# Mutations in a minibinder against a GIY-YIG nuclease family protein

The target was a GIY-YIG nuclease family protein from Streptomycetaceae.

Target sequence: MSTRGSFQKLVWHSTRSVALAHKVVPDVPGVYAYAELSELRGLAITRTWMYVGKGQSLSGRLNRHQVHLETNRLLRDWLHRSGERELHYAEVEVDMLDQAERDLISQLQPRFNRTRYAQHSLST

Starting minibinder sequence: MDLIEMQAYMLRVGARLAEEGPFSEAEIRAKSEQFLRENPSVLEIFEPEYVFEQMYLYYKSFRALVEAEERRSGRRRR

Modelled complex:
């Protein structure tokens, strides 16, 4: 019966402290996106979206990415290479996590997610 | 406006502000607040602090470039 009003305003936060993000990001349900920052023709910033995820505990999920428990090899290797990285995150109610993640993957087309996977997925 | 559009906009605004600068952090924050007054629908998905942080990130990045160029060129003409 609480499907009315299930739409939730996202409140976006960011940090460049990607390696320590699990220590500063709240222990709440939410979605997140990793980005690589790069320079083009000197100091200009460009951004490539690398990975989108969700968790019932943002801090817990982000911690698993930083330790050798992360099974996505491309993401794991990228998180341990040198480079300028950025994390964007937003709290999302638990029952909206799947929809929020799908929408964010569709929007950002991150390199390490399987965004074409949506037509084979049985999730929302 | 989505994340991609926000980043593209903040890149352009940050570059423009870097050329117009220098500005203090407080002045950039005031400019981010003006942006939100002009674009209130942005608050549906972006917190004011997020908008400020992205604007300031791009400002600082381009400001460093502008200052390097001013050092090279400023001895001849401003």
């Amino acid at each position: 019966m609480s499907t009315r009003g299930s739409f939730q305003k996202l409140v976006w936060h960011s940090t460049r402290s990607v390696a320590l993000a699990h220590k500063v990001v709240p222990d709440v349900p939410g979605v997140y996106a990793y980005a690589e920052l790069s320079e083009l023709r000197g100091l200009a910033i460009t951004r490539t979206w690398m990975y989108v995820g969700k968790g019932q505990s943002l801090s817990g999920r982000l911690n698993r990415h930083q330790v050798h428990l992360e099974t996505n090899r491309l993401l794991r290797d990228w998180l341990h290479r040198s480079g300028e990285r950025e994390l964007h995150y937003a709290e999302v109610e638990v029952d909206m996590l799947d929809q929020a993640e799908r929408d964010l993957i569709s929007q950002l087309q991150p390199r390490f997610n399987r965004t074409r996977y949506a037509q084979h997925s049985l999730s929302t | 406006m989505d994340l991609i559009e926000m980043q593209a906009y903040m890149l352009r605004v940050g570059a423009r502000l870097a050329e117009e600068g220098p500005f203090s952090e407080a002045e950039i924050r005031a400019k981010s607040e003006q942006f939100l007054r002009e674009n209130p629908s942005v608050l549906e998905i972006f917190e004011p602090e997020y908008v400020f942080e992205q604007m300031y990130l791009y400002y600082k990045s381009f400001r460093a470039l502008v200052e390097a160029e001013e050092r090279r060129s400023g001895r001849r003409r401003r």

All structures and binding outcomes described here came from computation rather than experiment.

## Design 1: Gln7Thr

Predicted binding strength for the Gln7Thr variant was lower than for the starting design, which served as the incumbent, the best design so far. The mutation put a shorter, branched side chain into the binder's first helix. Threonine generally suits helices less well than glutamine, but neither version could be placed reliably on the target, so no contact explained the loss. Gln7 was kept.

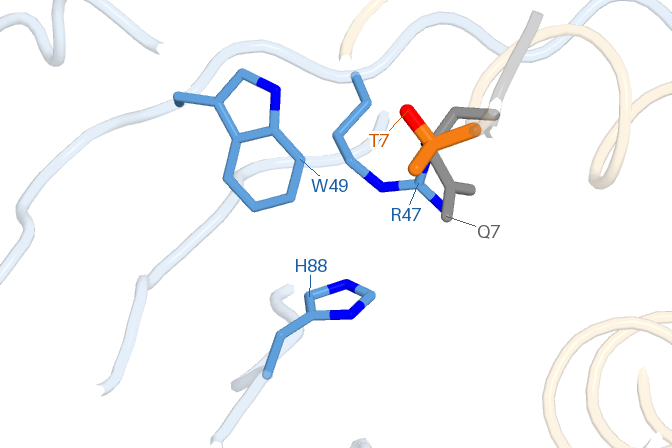
Gln7Thr with target Arg47, Trp49 and His88; the old side chain is gray, the new one orange and the target's residues blue. The close-ups each come from a single predicted structure, whose polar contacts are dashed; only those that persist from model to model count as bonds in the text.

## Design 2: Phe46Tyr

Judged against the incumbent, the Phe46Tyr variant's modelled hold on the target was looser. The mutation added a hydroxyl to an aromatic ring in a binder loop. The binding mode was uncertain both before and after, leaving the cause unresolved, and the starting design remained the incumbent.

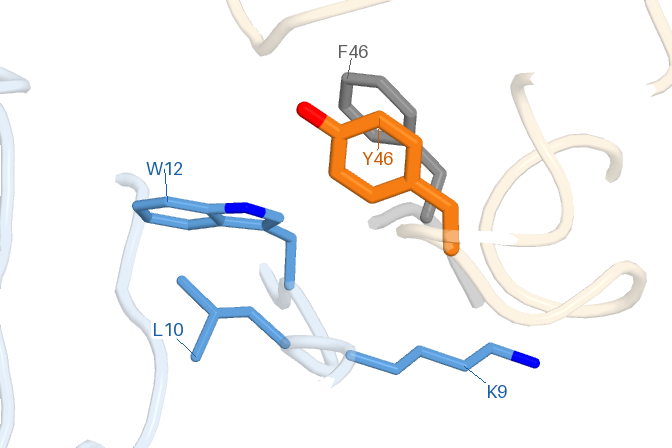
Phe46Tyr with target Lys9, Leu10 and Trp12.

## Design 3: Asp2Asn

With Asp2Asn engineered into the binder, the target was predicted to find it a far tighter partner. Position 2 lay in the loop before the first helix. Whereas the aspartate version had no dependable placement, the new design settled into a defined one, with Asn2 resting against target Gln107.

Asparagine is about the size of aspartate but carries a neutral amide, so removing the negative charge may have eased the approach to this target helix. The Asp2Asn design became the incumbent.

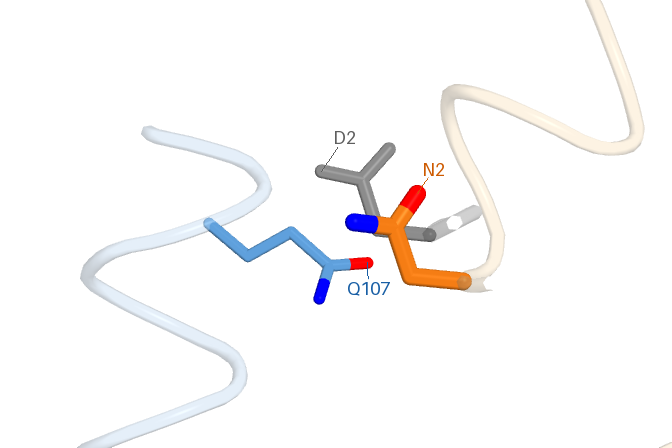
Asp2Asn with target Gln107.

## Design 4: Leu57Ser

Following Leu57Ser, computed binding to the target was greatly reduced. In the incumbent, Leu57 projected from the binder's fourth helix onto target Leu37 and Ile45. With serine there, the complex could no longer be modelled with confidence. A small polar side chain probably could not cover those hydrophobic residues as leucine had, and Leu57 was retained.

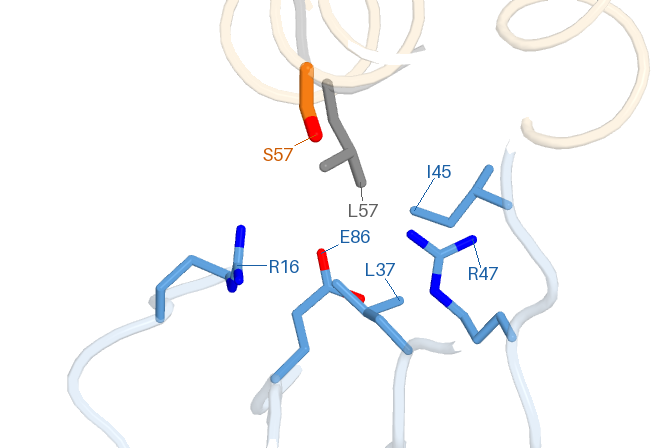
Leu57Ser, overlaid on the incumbent's pose, with target Arg16, Leu37, Ile45, Arg47 and Glu86.

## Design 5: Tyr50Phe

Tyr50Phe yielded a binder expected to grip the target far less firmly than the incumbent. Tyr50, in the binder's fourth helix, had nestled against target Trp12, His13, Ser14 and His88 and formed a hydrogen bond with that last histidine. Phenylalanine preserved the ring and removed only the hydroxyl, yet the variant had no reliable docking arrangement. This suggested that the hydrogen bond helped to seat the ring. The mutation was dropped.

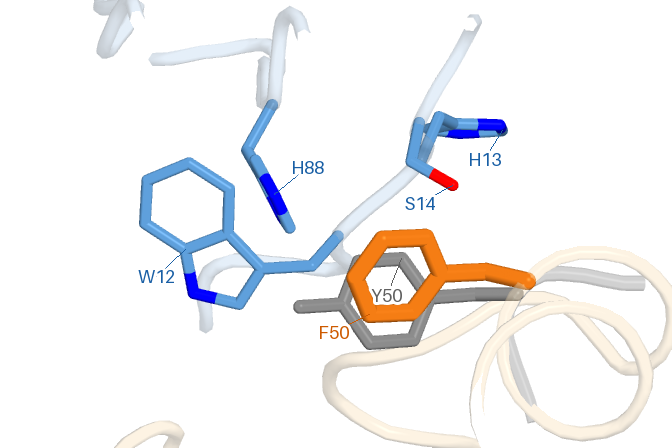
Tyr50Phe, superimposed on the incumbent's pose, with target Trp12, His13, Ser14 and His88.

## Design 6: Leu3Ser

Here Leu3Ser sharply lowered predicted binding. Leu3, in the binder's first helix, had lain against a hydrophobic patch formed by target Trp12, Trp49 and Leu108, while its backbone hydrogen-bonded to target Gln107. The serine variant's position on the target was uncertain. Serine presumably offered too little nonpolar surface to reproduce leucine's fit, and the incumbent stood.

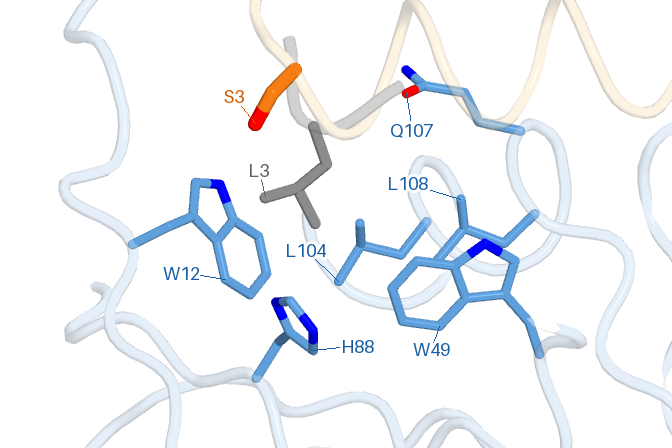
Leu3Ser with target Trp12, Trp49, Gln107 and Leu108.

## Design 7: Leu3Met

Computed binding strength for the Leu3Met variant was far lower than for the incumbent. Methionine still touched target Trp12, Trp49 and Leu108 and kept the backbone hydrogen bond to target Gln107, so the contacts did not explain the drop. Its flexible, unbranched chain may have fitted the same neighbours less snugly than leucine did. Leu3 was kept.

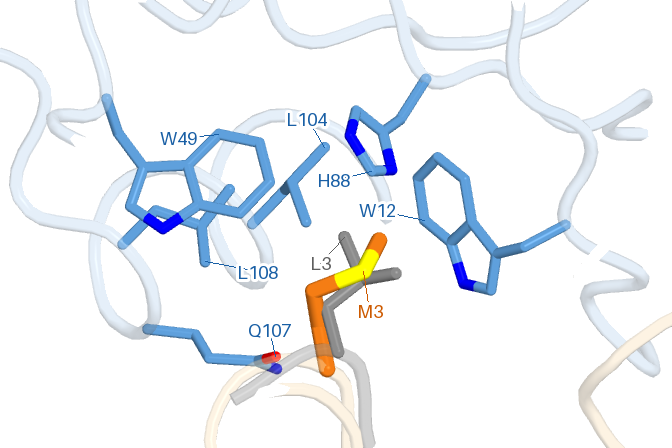
Leu3Met with target Trp12, Trp49, Gln107 and Leu108.

## Design 8: Glu44His

Compared with the incumbent, the Glu44His variant's predicted hold on the target was much looser. Glu44, in the binder's third helix, had formed a salt bridge with target Lys9, whereas the histidine variant gave no trustworthy bound structure. Histidine is shorter than glutamate and cannot supply its negative charge, so loss of the charge pairing was the likely cause. Glu44 stayed.

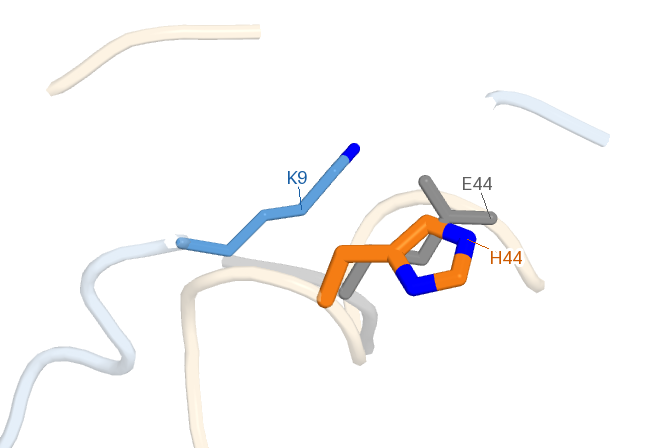
Glu44His, placed on the incumbent's pose, with target Lys9.

## Design 9: Leu3Trp

Once Leu3Trp was built in, the binder was expected to be a far looser partner for the target. Leucine had fitted against target Trp12, Trp49 and Leu108, but with tryptophan no clear binding mode emerged. Although an indole ring offers plenty of nonpolar surface, it was probably too bulky and rigid for this spot. The mutation was not carried forward.

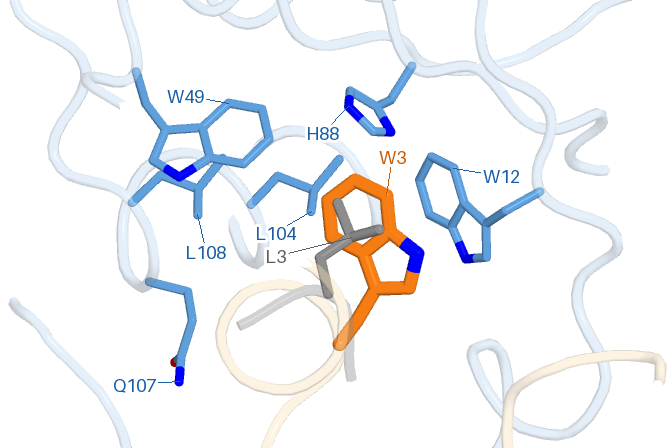
Leu3Trp with target Trp12, Trp49, Leu104 and Leu108.

## Design 10: Tyr50Ile

After Tyr50Ile, modelled binding was severely reduced. Tyrosine's contacts with target Trp12, His13, Ser14 and His88 gave way to a poorly defined complex. Isoleucine has neither a flat ring nor a hydroxyl, and like phenylalanine it could not replace the hydrogen bond to target His88. Hydrophobicity alone therefore seemed insufficient at this position, and Tyr50 was retained.

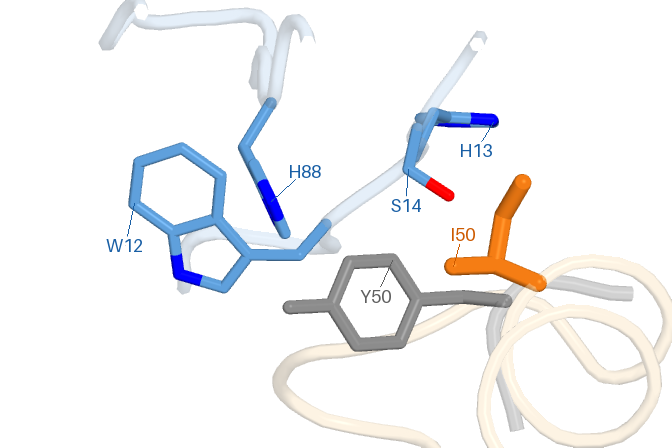
Tyr50Ile, overlaid on the incumbent's pose, with target Trp12, His13, Ser14 and His88.

## Design 11: Leu3Phe

Leu3Phe produced a binder predicted to grip the target much less firmly than the incumbent. Where leucine had met target Trp12, Trp49 and Leu108, phenylalanine left the binder without a convincing placement. Aromatic neighbours on the target did not make an aromatic partner suitable. Together with the serine, methionine and tryptophan results, this pointed to a need for leucine's particular size and shape. The incumbent was unchanged.

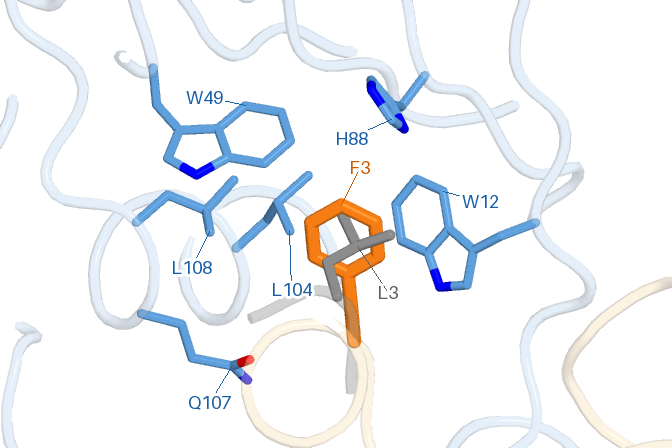
Leu3Phe with target Trp12, Trp49, Leu104 and Leu108.

## Design 12: Glu47Ser

Here Glu47Ser raised predicted binding. Glu47, in the loop before the binder's fourth helix, had leaned on target Val11 and His13 and shared a backbone-to-backbone hydrogen bond with target Trp12. Serine gave up the Val11 contact, preserved the others, and added a side-chain hydrogen bond to the backbone of target Trp12.

Serine holds its hydroxyl close to the main chain, which plausibly let it reinforce a place where binder and target backbones already met. This design, carrying Asp2Asn/Glu47Ser, became the incumbent.

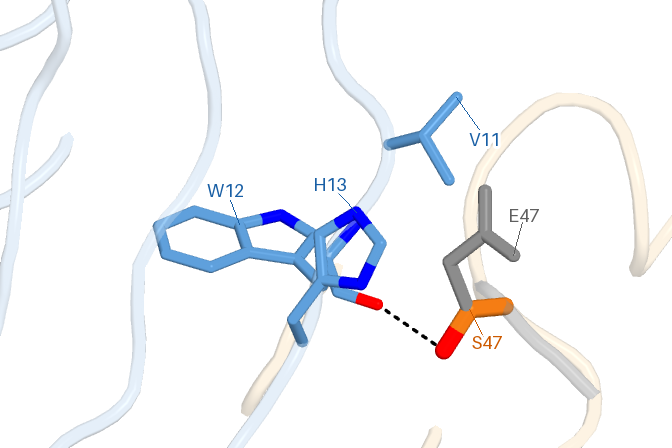
Glu47Ser with target Val11, Trp12 and His13.

## Design 13: Tyr50Phe with Ser47 in place

Modelled binding strength for this Tyr50Phe variant was far lower than for the new incumbent. Binder Tyr50 had still contacted target Trp12, His13 and Ser14 and hydrogen-bonded to target His88, and removing its hydroxyl again left the binding mode in doubt. The added bond from nearby binder Ser47 apparently could not compensate, so tyrosine stayed.

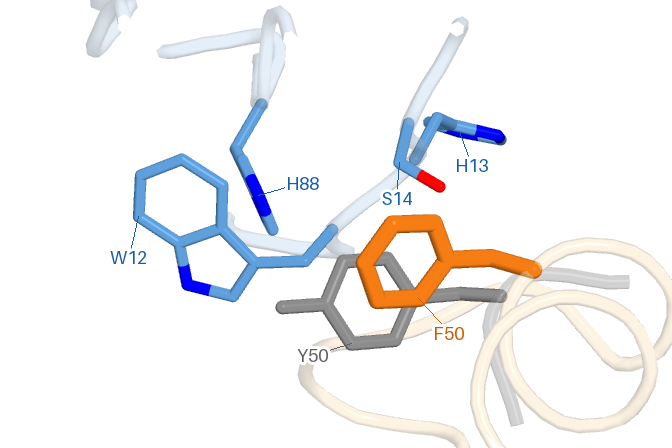
Tyr50Phe, superimposed on the pose of the Ser47 incumbent, with target Trp12, His13, Ser14 and His88.

## Design 14: Ile45Ser

Judged against the incumbent, the Ile45Ser variant's computed hold on the target was firmer. Binder position 45, in the third helix, made a backbone-to-backbone hydrogen bond with target Trp12 both before and after, so the contacts did not account for the gain. One possibility was that a polar residue suited a site where isoleucine's hydrophobic side chain had no packing partner on the target. The incumbent now carried Asp2Asn/Ile45Ser/Glu47Ser.

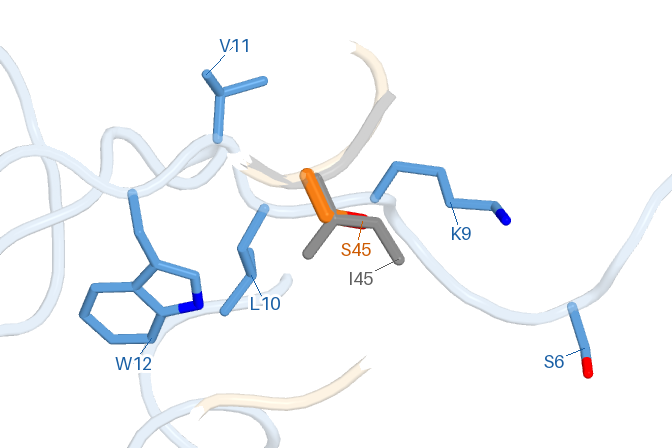
Binder Ile45Ser with target Ser6, Lys9, Leu10, Val11 and Trp12.

## Design 15: Met6Phe

With Met6Phe introduced, the target was predicted to find the binder an essentially unchanged partner. Position 6 lay in the binder's first helix, and neither methionine nor phenylalanine made lasting contact with the target. That probably explained why a ring was tolerated here, about a helical turn from the sensitive Leu3. Methionine was kept.

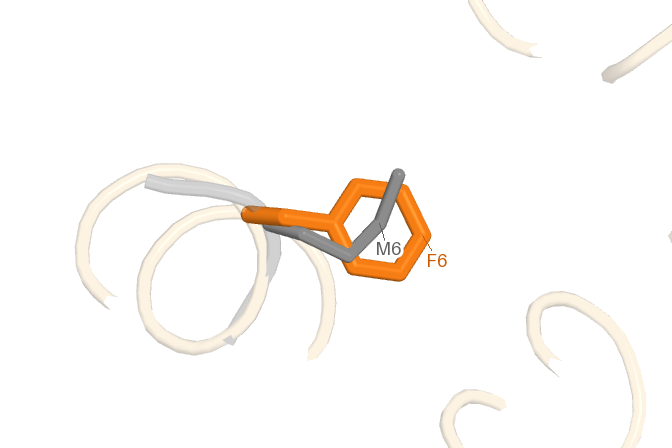
Met6Phe, with no target residue near enough to be drawn.

## Design 16: Leu3Ala

Following Leu3Ala, expected binding to the target was greatly reduced. In the incumbent, Leu3 had pressed against target Trp12 and Leu108 and made a backbone hydrogen bond to target Gln107. Alanine merely grazed that glutamine. Elsewhere, binder Ser61 gained a contact with target Ala44, while binder Leu65 lost its contact with target Leu43.

A methyl group was probably too short to reach the hydrophobic patch, and the distant changes suggested that the binder had shifted as a result. Leu3 was retained.

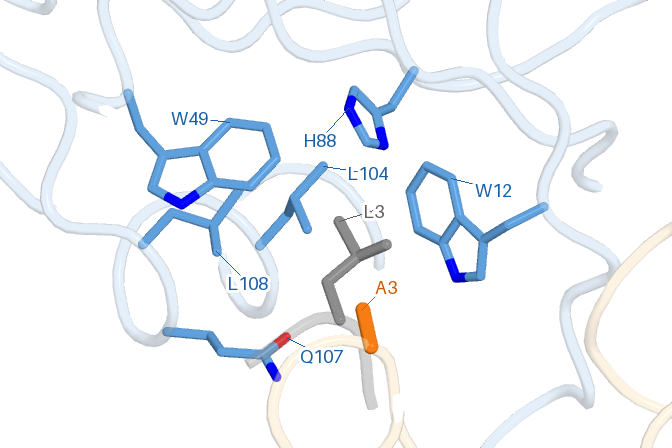
Leu3Ala with target Trp12, Trp49, Gln107 and Leu108.

## Design 17: Gln54Trp

Gln54Trp yielded a binder computed to grip the target less firmly than the incumbent. Gln54, in the binder's fourth helix, had hydrogen-bonded to target Arg47 and Glu86. Tryptophan instead hydrogen-bonded to target Ser14 and lay against target Ser14, Glu86 and His88.

The effects spread across the interface. Binder Leu3 picked up target His88 but lost its backbone bond to target Gln107 and its contact with target Leu108. Binder Glu53 lost its hydrogen bond to target Ser14, while binder Leu57 and Phe62 gained contacts with target Arg16 and Ile45, respectively. The added packing apparently did not repay the broken polar interactions and the disturbance at Leu3. Gln54 stayed.

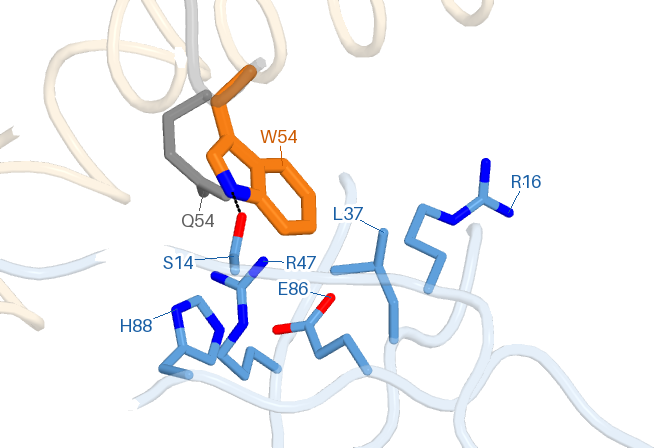
Gln54Trp with target Ser14, Arg16, Leu37, Arg47, Glu86 and His88.

## Design 18: Phe62Tyr

Here Phe62Tyr kept predicted binding roughly steady. Either ring, projecting from the binder's fourth helix, rested on target Ala44. The added hydroxyl found no hydrogen-bond partner on the target, which may be why it mattered so much less than the hydroxyl of binder Tyr50. The incumbent kept Phe62.

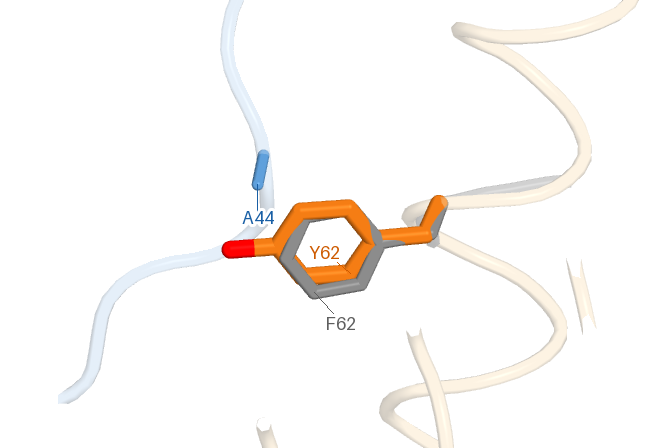
Phe62Tyr with target Ala44.

## Design 19: Ser45Asp

Predicted binding strength for the Ser45Asp variant was about level with the incumbent. Aspartate preserved the main-chain hydrogen bond between the binder's third helix and target Trp12, and its charge brought no new salt bridge. This fitted the idea that the position bound through its backbone and accepted either small polar side chain. Ser45 was retained.

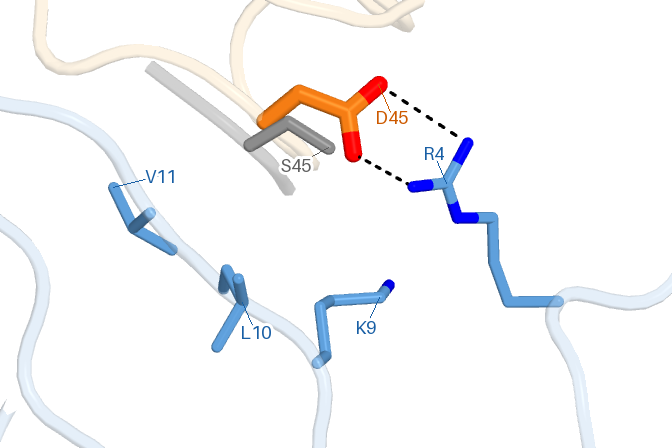
Ser45Asp with target Arg4, Lys9, Leu10 and Val11.

## The final design: Asp2Asn/Ile45Ser/Glu47Ser

Design 14 ranked highest in the series. It was predicted to bind far better than the starting design, and its interface was modelled with confidence.

Final sequence: MNLIEMQAYMLRVGARLAEEGPFSEAEIRAKSEQFLRENPSVLESFSPEYVFEQMYLYYKSFRALVEAEERRSGRRRR

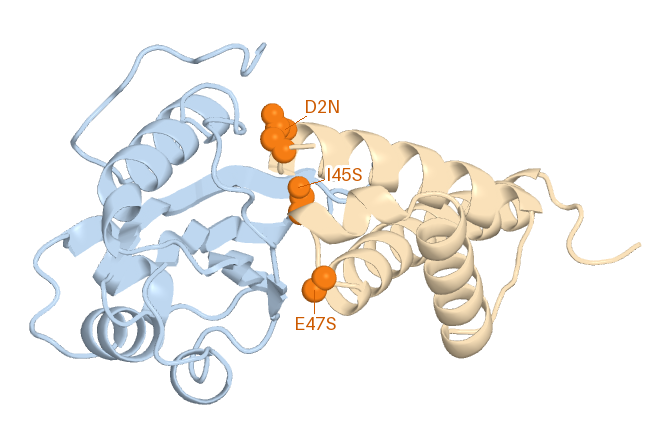
The whole final complex, with the target pale blue, the binder pale orange and the side chains that differ from the start shown as orange spheres.

## What this target wanted from a binder

Near the binder's N-terminus, the predictions favored neutral asparagine over aspartate at position 2, beside target Gln107, and leucine at position 3, against target Trp12 and Leu108. Every replacement tried for that leucine, whether small, flexible or aromatic, was strongly disfavored.

Along target Lys9 to His13, they favored glutamate at binder position 44 for the salt bridge, and small polar residues where the backbones paired: serine or aspartate at 45, and serine at 47.

In the binder's fourth helix, they favored tyrosine at 50, with its hydroxyl reaching target His88; glutamine at 54, bonding to target Arg47 and Glu86; and hydrophobic leucine at 57, covering target Leu37 and Ile45. Binder Tyr58, Ser61 and Leu65 extended the interface along the target loop from Gly42 to Ile45, although their importance was not tested. Binder positions 6 and 62 each tolerated the aromatic replacement tried.

By these predictions, the changes to avoid were reshaping Leu3, removing the charge of Glu44 or the hydroxyl of Tyr50, putting a bulky ring at position 54, and making position 57 small and polar. Threonine at 7 and tyrosine at 46 were also disfavored, though they were tried only in the starting design, whose placement on the target was uncertain.